# Designing a minibinder against the Fodinicurvata Tat pathway signal sequence domain protein

Target sequence: MKRNKLLAMALSGLVTGGLAMSAAAQDDMEEAAPAEGVTLELNKLEQVDQTCRAYMLFKNDSGSDFDQFRLDLVLFDAEGVISRRIAIEAAPLETGRSTVKFFDFSEQQCADIDRMLVNGVSPCADASGEREDCADILELANRTEVEFYQ

Starting binder: QKIKISDDELMEIGEKFFDLLKKFGLPDNADFELYYDSNKGEVGISMKGLPEDQYEKFEEFYKEFEEYMKEFKKELKKKRKKKQ

In silico complex, binder last:
């Protein structure tokens, strides 16, 4: 039985407080520069009863581990009217990881969403404290028919 | 055991992960996260504060998810051999 492994994976594999931020390391490689930011891909919208579920893939290549990374989203209907504005917390986001998350828009038909604006990223914080540049390092990707922009 | 997976493959795993949460009546919200660590080549699960009365459901979920991941890795290796 892997009860201990299960619990550790459920609790400890995820909440690792031991971030030794060894700066690092030496700059010995001129590898093709990876994207040095956070990519957010709107991957899928799924209608679940009266809820529109948005599946999102976060890829953190920034070199920073974020403890706060709150997205300010604005949804527009086909008439250009704001139908909803919500904040969603994407953190924790560890550098070198891709994370699959979904967010539910209750009482929302997916077909009624025309555009989704990422209006900002605040609050945003890493191990060094608050950051004001998180919207600048955020890159959006989109696999849906809904316009997704910032 | 390291494995490289694409964004598309990770999203496929993610859809199954959330389907299994629903199947076992576990919270299917942002407290449960699926991640891929590209440096370690590992897919992992993150969760916040699972109530103790749901541990048995989680064990059943995790058993099925592990079986799925085993088959997913097996099929991924087959696909990559065919492309060589």
């Amino acid at each position: 039985m892997k009860r201990n492994k299960l619990l550790a994976m459920a609790l400890s594999g995820l909440v690792t407080g031991g971030l030794a931020m060894s700066a690092a390391a030496q700059d010995d490689m001129e590898e093709a520069a990876p994207a040095e930011g956070v990519t957010l891909e709107l991957n899928k919208l799924e209608q679940v009863d009266q809820t529109c579920r948005a599946y999102m893939l976060f890829k953190n290549d920034s070199g920073s581990d974020f403890d706060q990374f709150r997205l300010d989203l604005v949804l527009f209907d086909a008439e250009g009217v704001i139908s909803r504005r919500i904040a969603i917390e994407a953190a924790p986001l560890e550098t070198g990881r891709s994370t699959v998350k979904f967010f539910d828009f209750s009482e929302q038909q997916c077909a009624d969403i025309d555009r989704m604006l990422v209006n900002g990223v605040s609050p945003c914080a890493d191990a060094s404290g608050e950051r004001e540049d998180c919207a600048d390092i955020l890159e959006l990707a989109n696999r849906t028919e809904v316009e997704f922009y910032q | 055991q390291k494995i490289k997976i694409s964004d598309d493959e990770l999203m496929e795993i993610g859809e199954k992960f959330f389907d299994l949460l629903k199947k076992f009546g576990l919270p299917d919200n942002a407290d449960f996260e699926l991640y891929y660590d590209s440096n370690k080549g590992e897919v992992g699960i993150s969760m916040k504060g699972l109530p103790e009365d749901q541990y048995e459901k989680f064990e059943e979920f995790y058993k099925e998810f592990e079986e799925y991941m085993k088959e997913f890795k097996k099929e991924l290796k087959k696909k990559r051999k065919k492309k060589q």

All structures and outcomes here are computed from models of the interface, not measured.

## Q1N + K4F + A30G

Binder residues Gln1, Lys4 and Ala30 sit in loops without steady target contact. Changing them yields a binder predicted to grip more firmly than the starting design, and it becomes the current lead.

The replacements make no steady contact either, but the pose shifts. Binder Phe18 gains target Lys101, while binder Asp37 and Ser38 lose target Arg97 and Gly96, respectively. These contacts don't explain the gain.

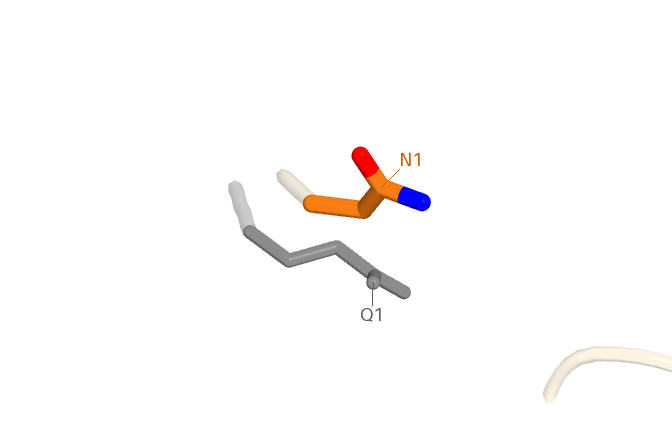
Q1N, with no target residue near enough to draw; close-ups show old side chains gray, new ones orange and target residues blue. Only one of the repeated predictions is pictured each time, with dashes for its possible hydrogen bonds; the text goes by what most predictions agree on, which may be fewer bonds.

## L10E + K22R + E59V

In the binder's first helix, Leu10 rests against target Val100 and Lys22 lies near the like-charged target Arg53. Glu59, in the second helix, touches target Met9. The prediction flags this variant as probably far looser than the current lead.

No reliable pose emerges. Putting a charge against valine is a plausible cause, and Arg22 would keep the repulsion.

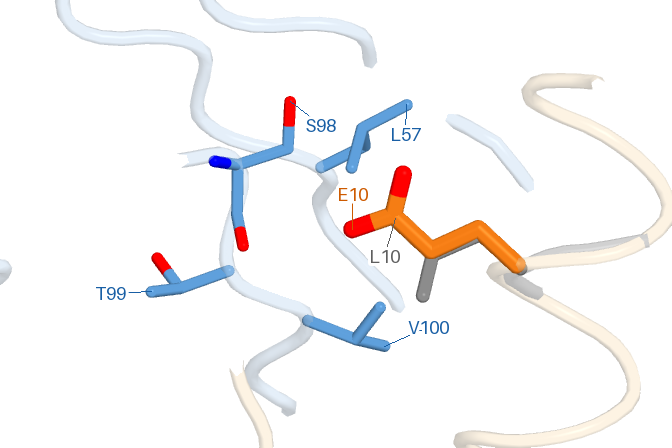
L10E overlaid on the earlier pose, beside target Leu57, Ser98, Thr99 and Val100.

## D7E + S46L + Y55W

Binder Asp7 forms a salt bridge with target Lys59 and lies near target Leu57 and Glu41. Ser46, in the binder's second strand, has no steady contact, and binder Tyr55 touches target Leu6. Together, the changes make predicted binding weaker.

Glu7 loses the bridge but stays near the negative target Glu41, Trp55 loses its contact, and Leu46 only grazes the target. Those losses may outweigh a restored bridge between binder Asp37 and target Arg97.

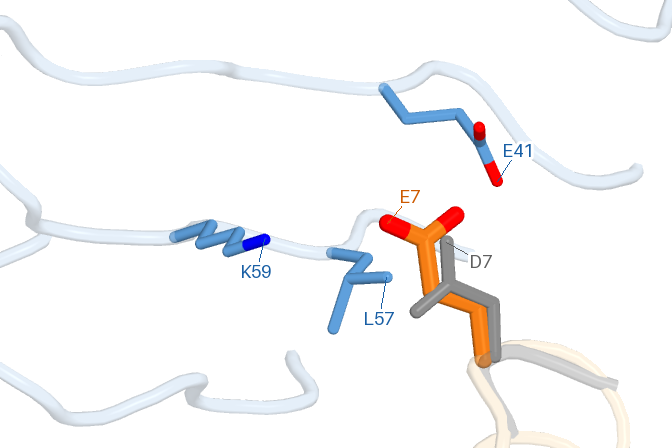
D7E near target Glu41, Leu57 and Lys59, with the old binder overlaid on the new pose.

## L10F + M11E

Binder Leu10 and Met11 both cover target Val100, and Met11 also reaches target Asn43 and Leu57. The computed call is a large loss.

The model cannot place this binder with confidence. Burying glutamate on a mostly nonpolar patch is likely costly, though phenylalanine's bulk could contribute.

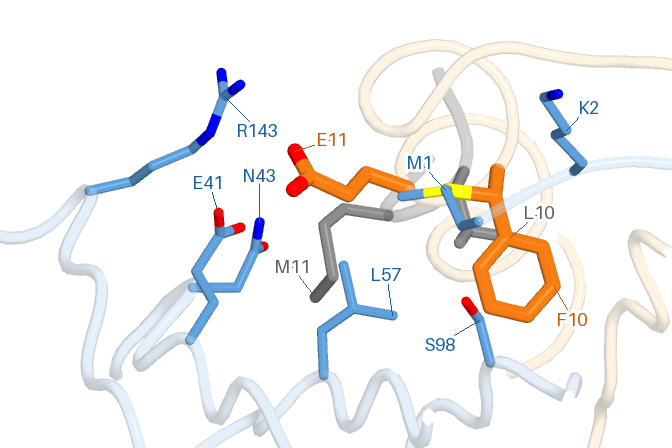
L10F + M11E with target Met1, Lys2, Glu41, Asn43, Leu57, Ser98 and Arg143.

## M11S + F18W + Y36E

Besides Met11, this changes binder Phe18, which lies across target Val100, Lys101 and Phe102, and binder Tyr36, which pairs backbones with target Ser98. The result is expected to grip far less firmly than the current lead.

There is no dependable pose to inspect. Serine may leave the nonpolar patch uncovered, while tryptophan may crowd its neighbors.

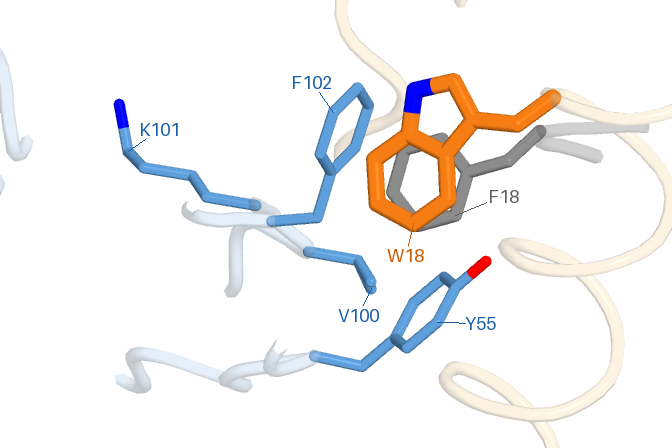
F18W with target Tyr55, Val100, Lys101 and Phe102.

## M11D + E33D + L34I

Met11 changes along with two residues of the binder's first strand. Glu33 touches target Pro92 and bridges to target Lys101, while Leu34 brushes target Ser98 through Val100. Modelling flags the combination as probably much looser.

The pose is again uncertain. The strand changes are conservative, so I suspect the short, charged aspartate facing target Leu57 and Val100.

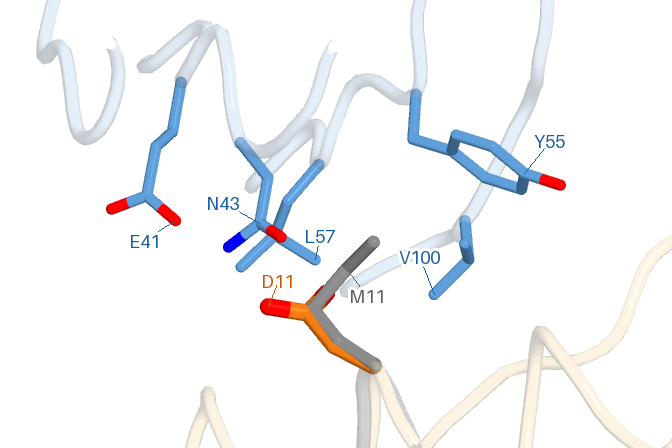
M11D overlaid on the earlier pose, near target Glu41, Asn43, Tyr55, Leu57 and Val100.

## M11W + Y55I

Binder Met11 sits on target Asn43, Leu57 and Val100, and binder Tyr55 on target Leu6. Replacing both leaves predicted binding about the same, so the current lead stays.

In a different pose, Trp11 keeps methionine's partners, adds target Tyr55 and Met56, and hydrogen bonds to target Glu41. Ile55 has no steady contact. A large nonpolar side chain seems to fit at 11, though a gain and a loss could be cancelling.

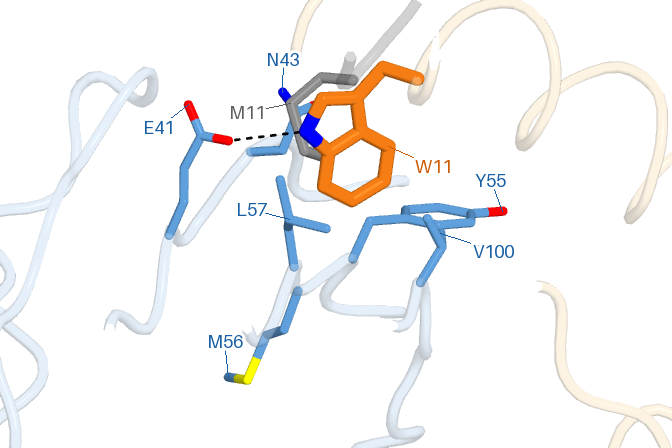
M11W among target Glu41, Asn43, Tyr55, Met56, Leu57 and Val100.

## L10W + E33D + F58P

Binder Leu10 touches target Val100, Glu33 bridges to target Lys101, and binder Phe58 meets target Met9. The predicted verdict is a heavy loss.

No convincing complex forms in the model. Proline could break the binder's second helix, and tryptophan may be too big at 10.

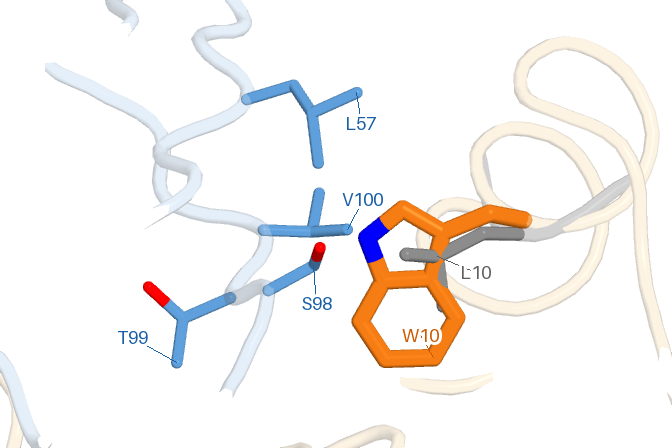
L10W overlaid on the earlier pose, with target Leu57, Ser98, Thr99 and Val100.

## G14R + M47I + E56Q

Binder Gly14 skims target Val100 from the first helix, binder Met47 contacts target Ala10, and Glu56 has no steady partner. This yields a binder predicted to hold on far less firmly.

Its placement is unreliable. Glycine may let the helix approach the target's sheet closely, which arginine would obstruct.

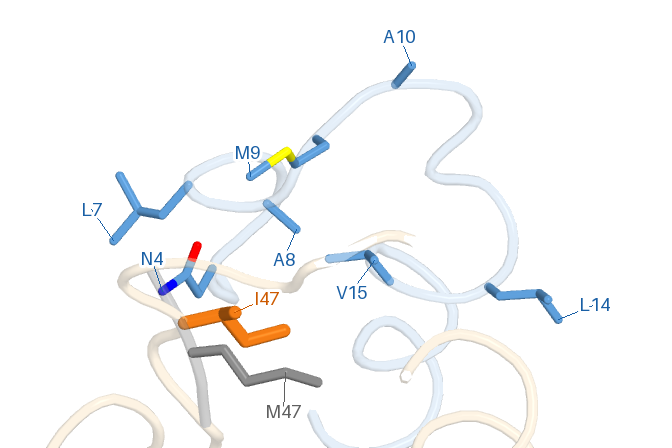
M47I near target Asn4, Leu7, Ala8, Met9, Ala10, Leu14 and Val15.

## E33D + Y36N

Both changes fall in the binder's first strand, where Glu33 bridges to target Lys101 and Tyr36 lies against target Ser98. The model flags this variant as probably indistinguishable from the current lead, which is kept.

Asp33 retains the bridge and trades target Pro92 for Thr99. Asn36 retains the backbone hydrogen bond, which needs no aromatic ring. Binder Asp37 and Ser38 also recover their starting partners. This suggests E33D was not the main problem in earlier variants.

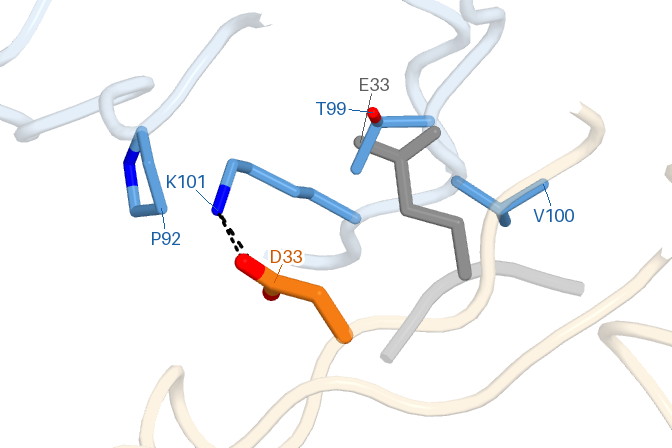
E33D with target Pro92, Thr99, Val100 and Lys101.

## M11Q + K22A + F58I

Binder Met11 covers target Leu57 and Val100, Lys22 sits near target Arg53, and Phe58 touches target Met9. These changes make computed binding much weaker.

No pose can be trusted. Glutamine is about methionine's size but polar, which may cost more than removing the repulsion at 22 saves.

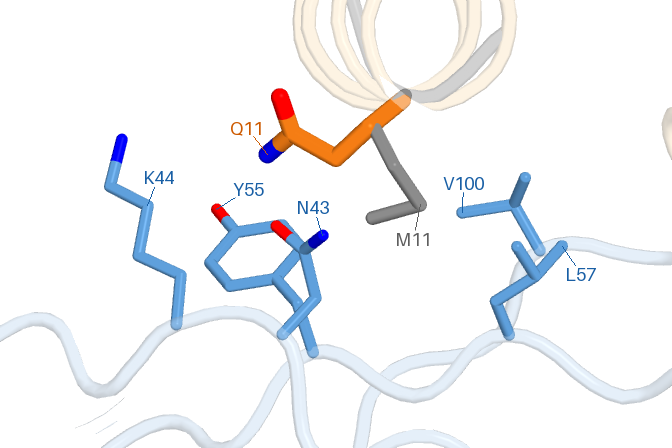
M11Q overlaid on the earlier pose, beside target Asn43, Lys44, Tyr55, Leu57 and Val100.

## G14M + E59Y

Binder Gly14 only just reaches target Val100, and binder Glu59 rests on target Met9. The modelled call is a large loss.

Met14 does contact target Tyr55 and Val100, but the pose shifts. Binder Met11 loses target Leu57, Phe18 loses target Val100 and Lys101, and Tyr59 has no steady partner. As with arginine, bulk at 14 may wedge the helix away.

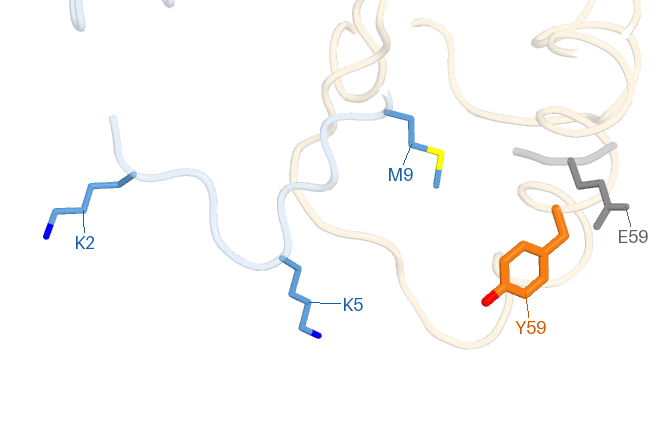
E59Y near target Lys2, Lys5 and Met9.

## L10G + F18A + L34N

Binder Leu10, Phe18 and Leu34 all border target Val100, the last only lightly. The variant is expected to grip much less firmly than the current lead.

In a shifted pose, Gly10 hardly reaches target Val100, Ala18 keeps only target Phe102, and Met11 loses target Leu57. Asn34 makes a backbone hydrogen bond to target Val100, but that apparently cannot replace so much nonpolar packing.

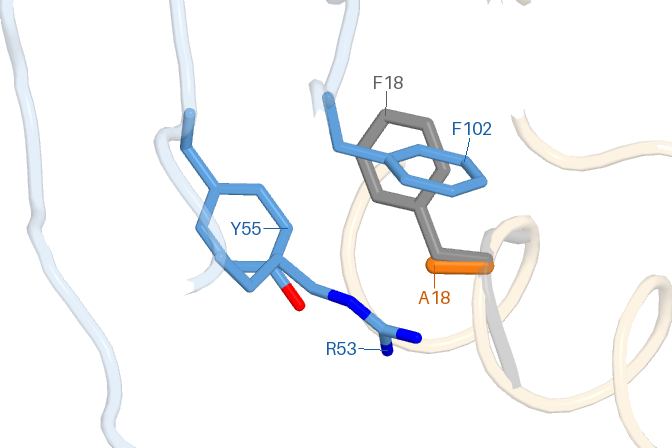
F18A with target Arg53, Tyr55 and Phe102, the old binder overlaid on the new pose.

## L10A + M11Y + E33V

Binder Leu10 and Met11 share target Val100, while Glu33 pairs with target Lys101. The prediction flags these changes as probably far looser.

The model settles on no clear pose. Since tryptophan was tolerated at 11, tyrosine's size alone is an unlikely explanation. Its hydroxyl, the smaller residue at 10 or the missing salt bridge could each matter.

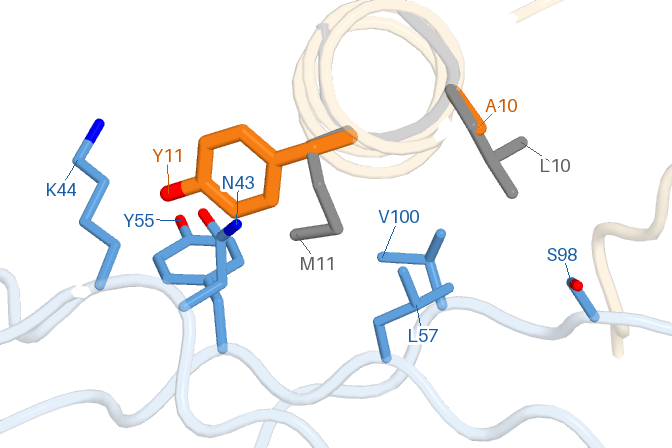
L10A + M11Y overlaid on the earlier pose, with target Asn43, Lys44, Tyr55, Leu57, Ser98 and Val100.

## F18M + Y35R

Binder Phe18 spans target Val100 through Phe102, and binder Tyr35 leans on target Arg97. Swapping them makes predicted binding far weaker.

The pose shifts, with Met18 touching target Arg53 and Phe102 and Arg35 making only glancing contacts. Methionine lacks a flat ring for packing, and arginine brings like charge toward target Arg97, so either could be responsible.

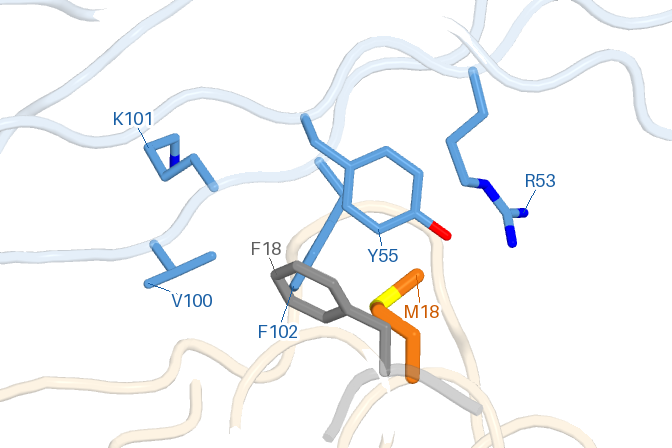
F18M with target Arg53, Tyr55, Val100, Lys101 and Phe102.

## E33S + S38R

Binder Glu33 contacts target Pro92 and Lys101, while Ser38, in the loop after that strand, has no steady contact. The computed call is a gain, and this variant becomes the current lead.

Ser33 gives up the salt bridge. Arg38 forms one with target Asp61, lies along target Gly96 and Arg97, and hydrogen bonds to both their backbones and to target Ser98. The pose shifts, bringing binder Met11 and Glu15 onto target Phe102, while Phe18 trades target Val100 and Lys101 for Arg53. Arg38 looks like the source of the gain, although it is never tested alone.

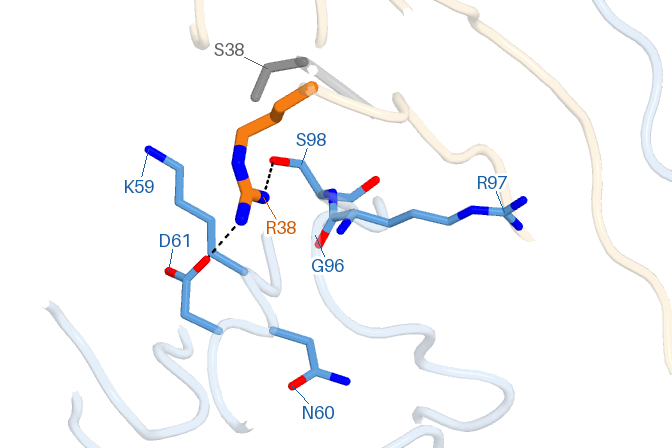
S38R with target Lys59, Asn60, Asp61, Gly96, Arg97 and Ser98, the old binder overlaid on the new pose.

## What this target wants from a binder

The best design carries Q1N + K4F + A30G + E33S + S38R. It has a confidently modelled interface and is predicted to bind far better than the starting binder.

Final sequence: NKIFISDDELMEIGEKFFDLLKKFGLPDNGDFSLYYDRNKGEVGISMKGLPEDQYEKFEEFYKEFEEYMKEFKKELKKKRKKKQ

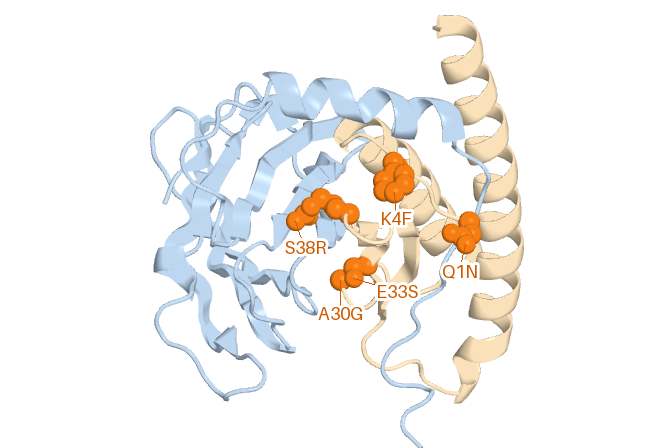
The final complex, with the target pale blue, the binder pale orange and changed side chains as orange spheres.

The predictions favor a helix with nonpolar side chains covering target Tyr55, Leu57, Val100 and Phe102. That means leucine at binder position 10, methionine or perhaps tryptophan at 11, and phenylalanine at 18, with glycine leaving room at 14. Alongside it, binder residues 34 and 36 pair backbones with target Val100 and Ser98. Position 36 tolerates asparagine, and the salt bridge at 33 appears dispensable.

Around this core, the models favor complementary charges. Binder Asp7, Asp8, Glu15, Asp19 and Asp37 meet target Lys59, Arg143, Lys44, Arg53 and Arg97, respectively, while binder Lys22 and Arg38 meet target Asp104 and Asp61.

The predictions argue against small polar or charged residues at 11, resizing 10 or 18, bulk at 14, and proline in the second helix. Every variant combines changes, so these preferences for individual positions remain inferences.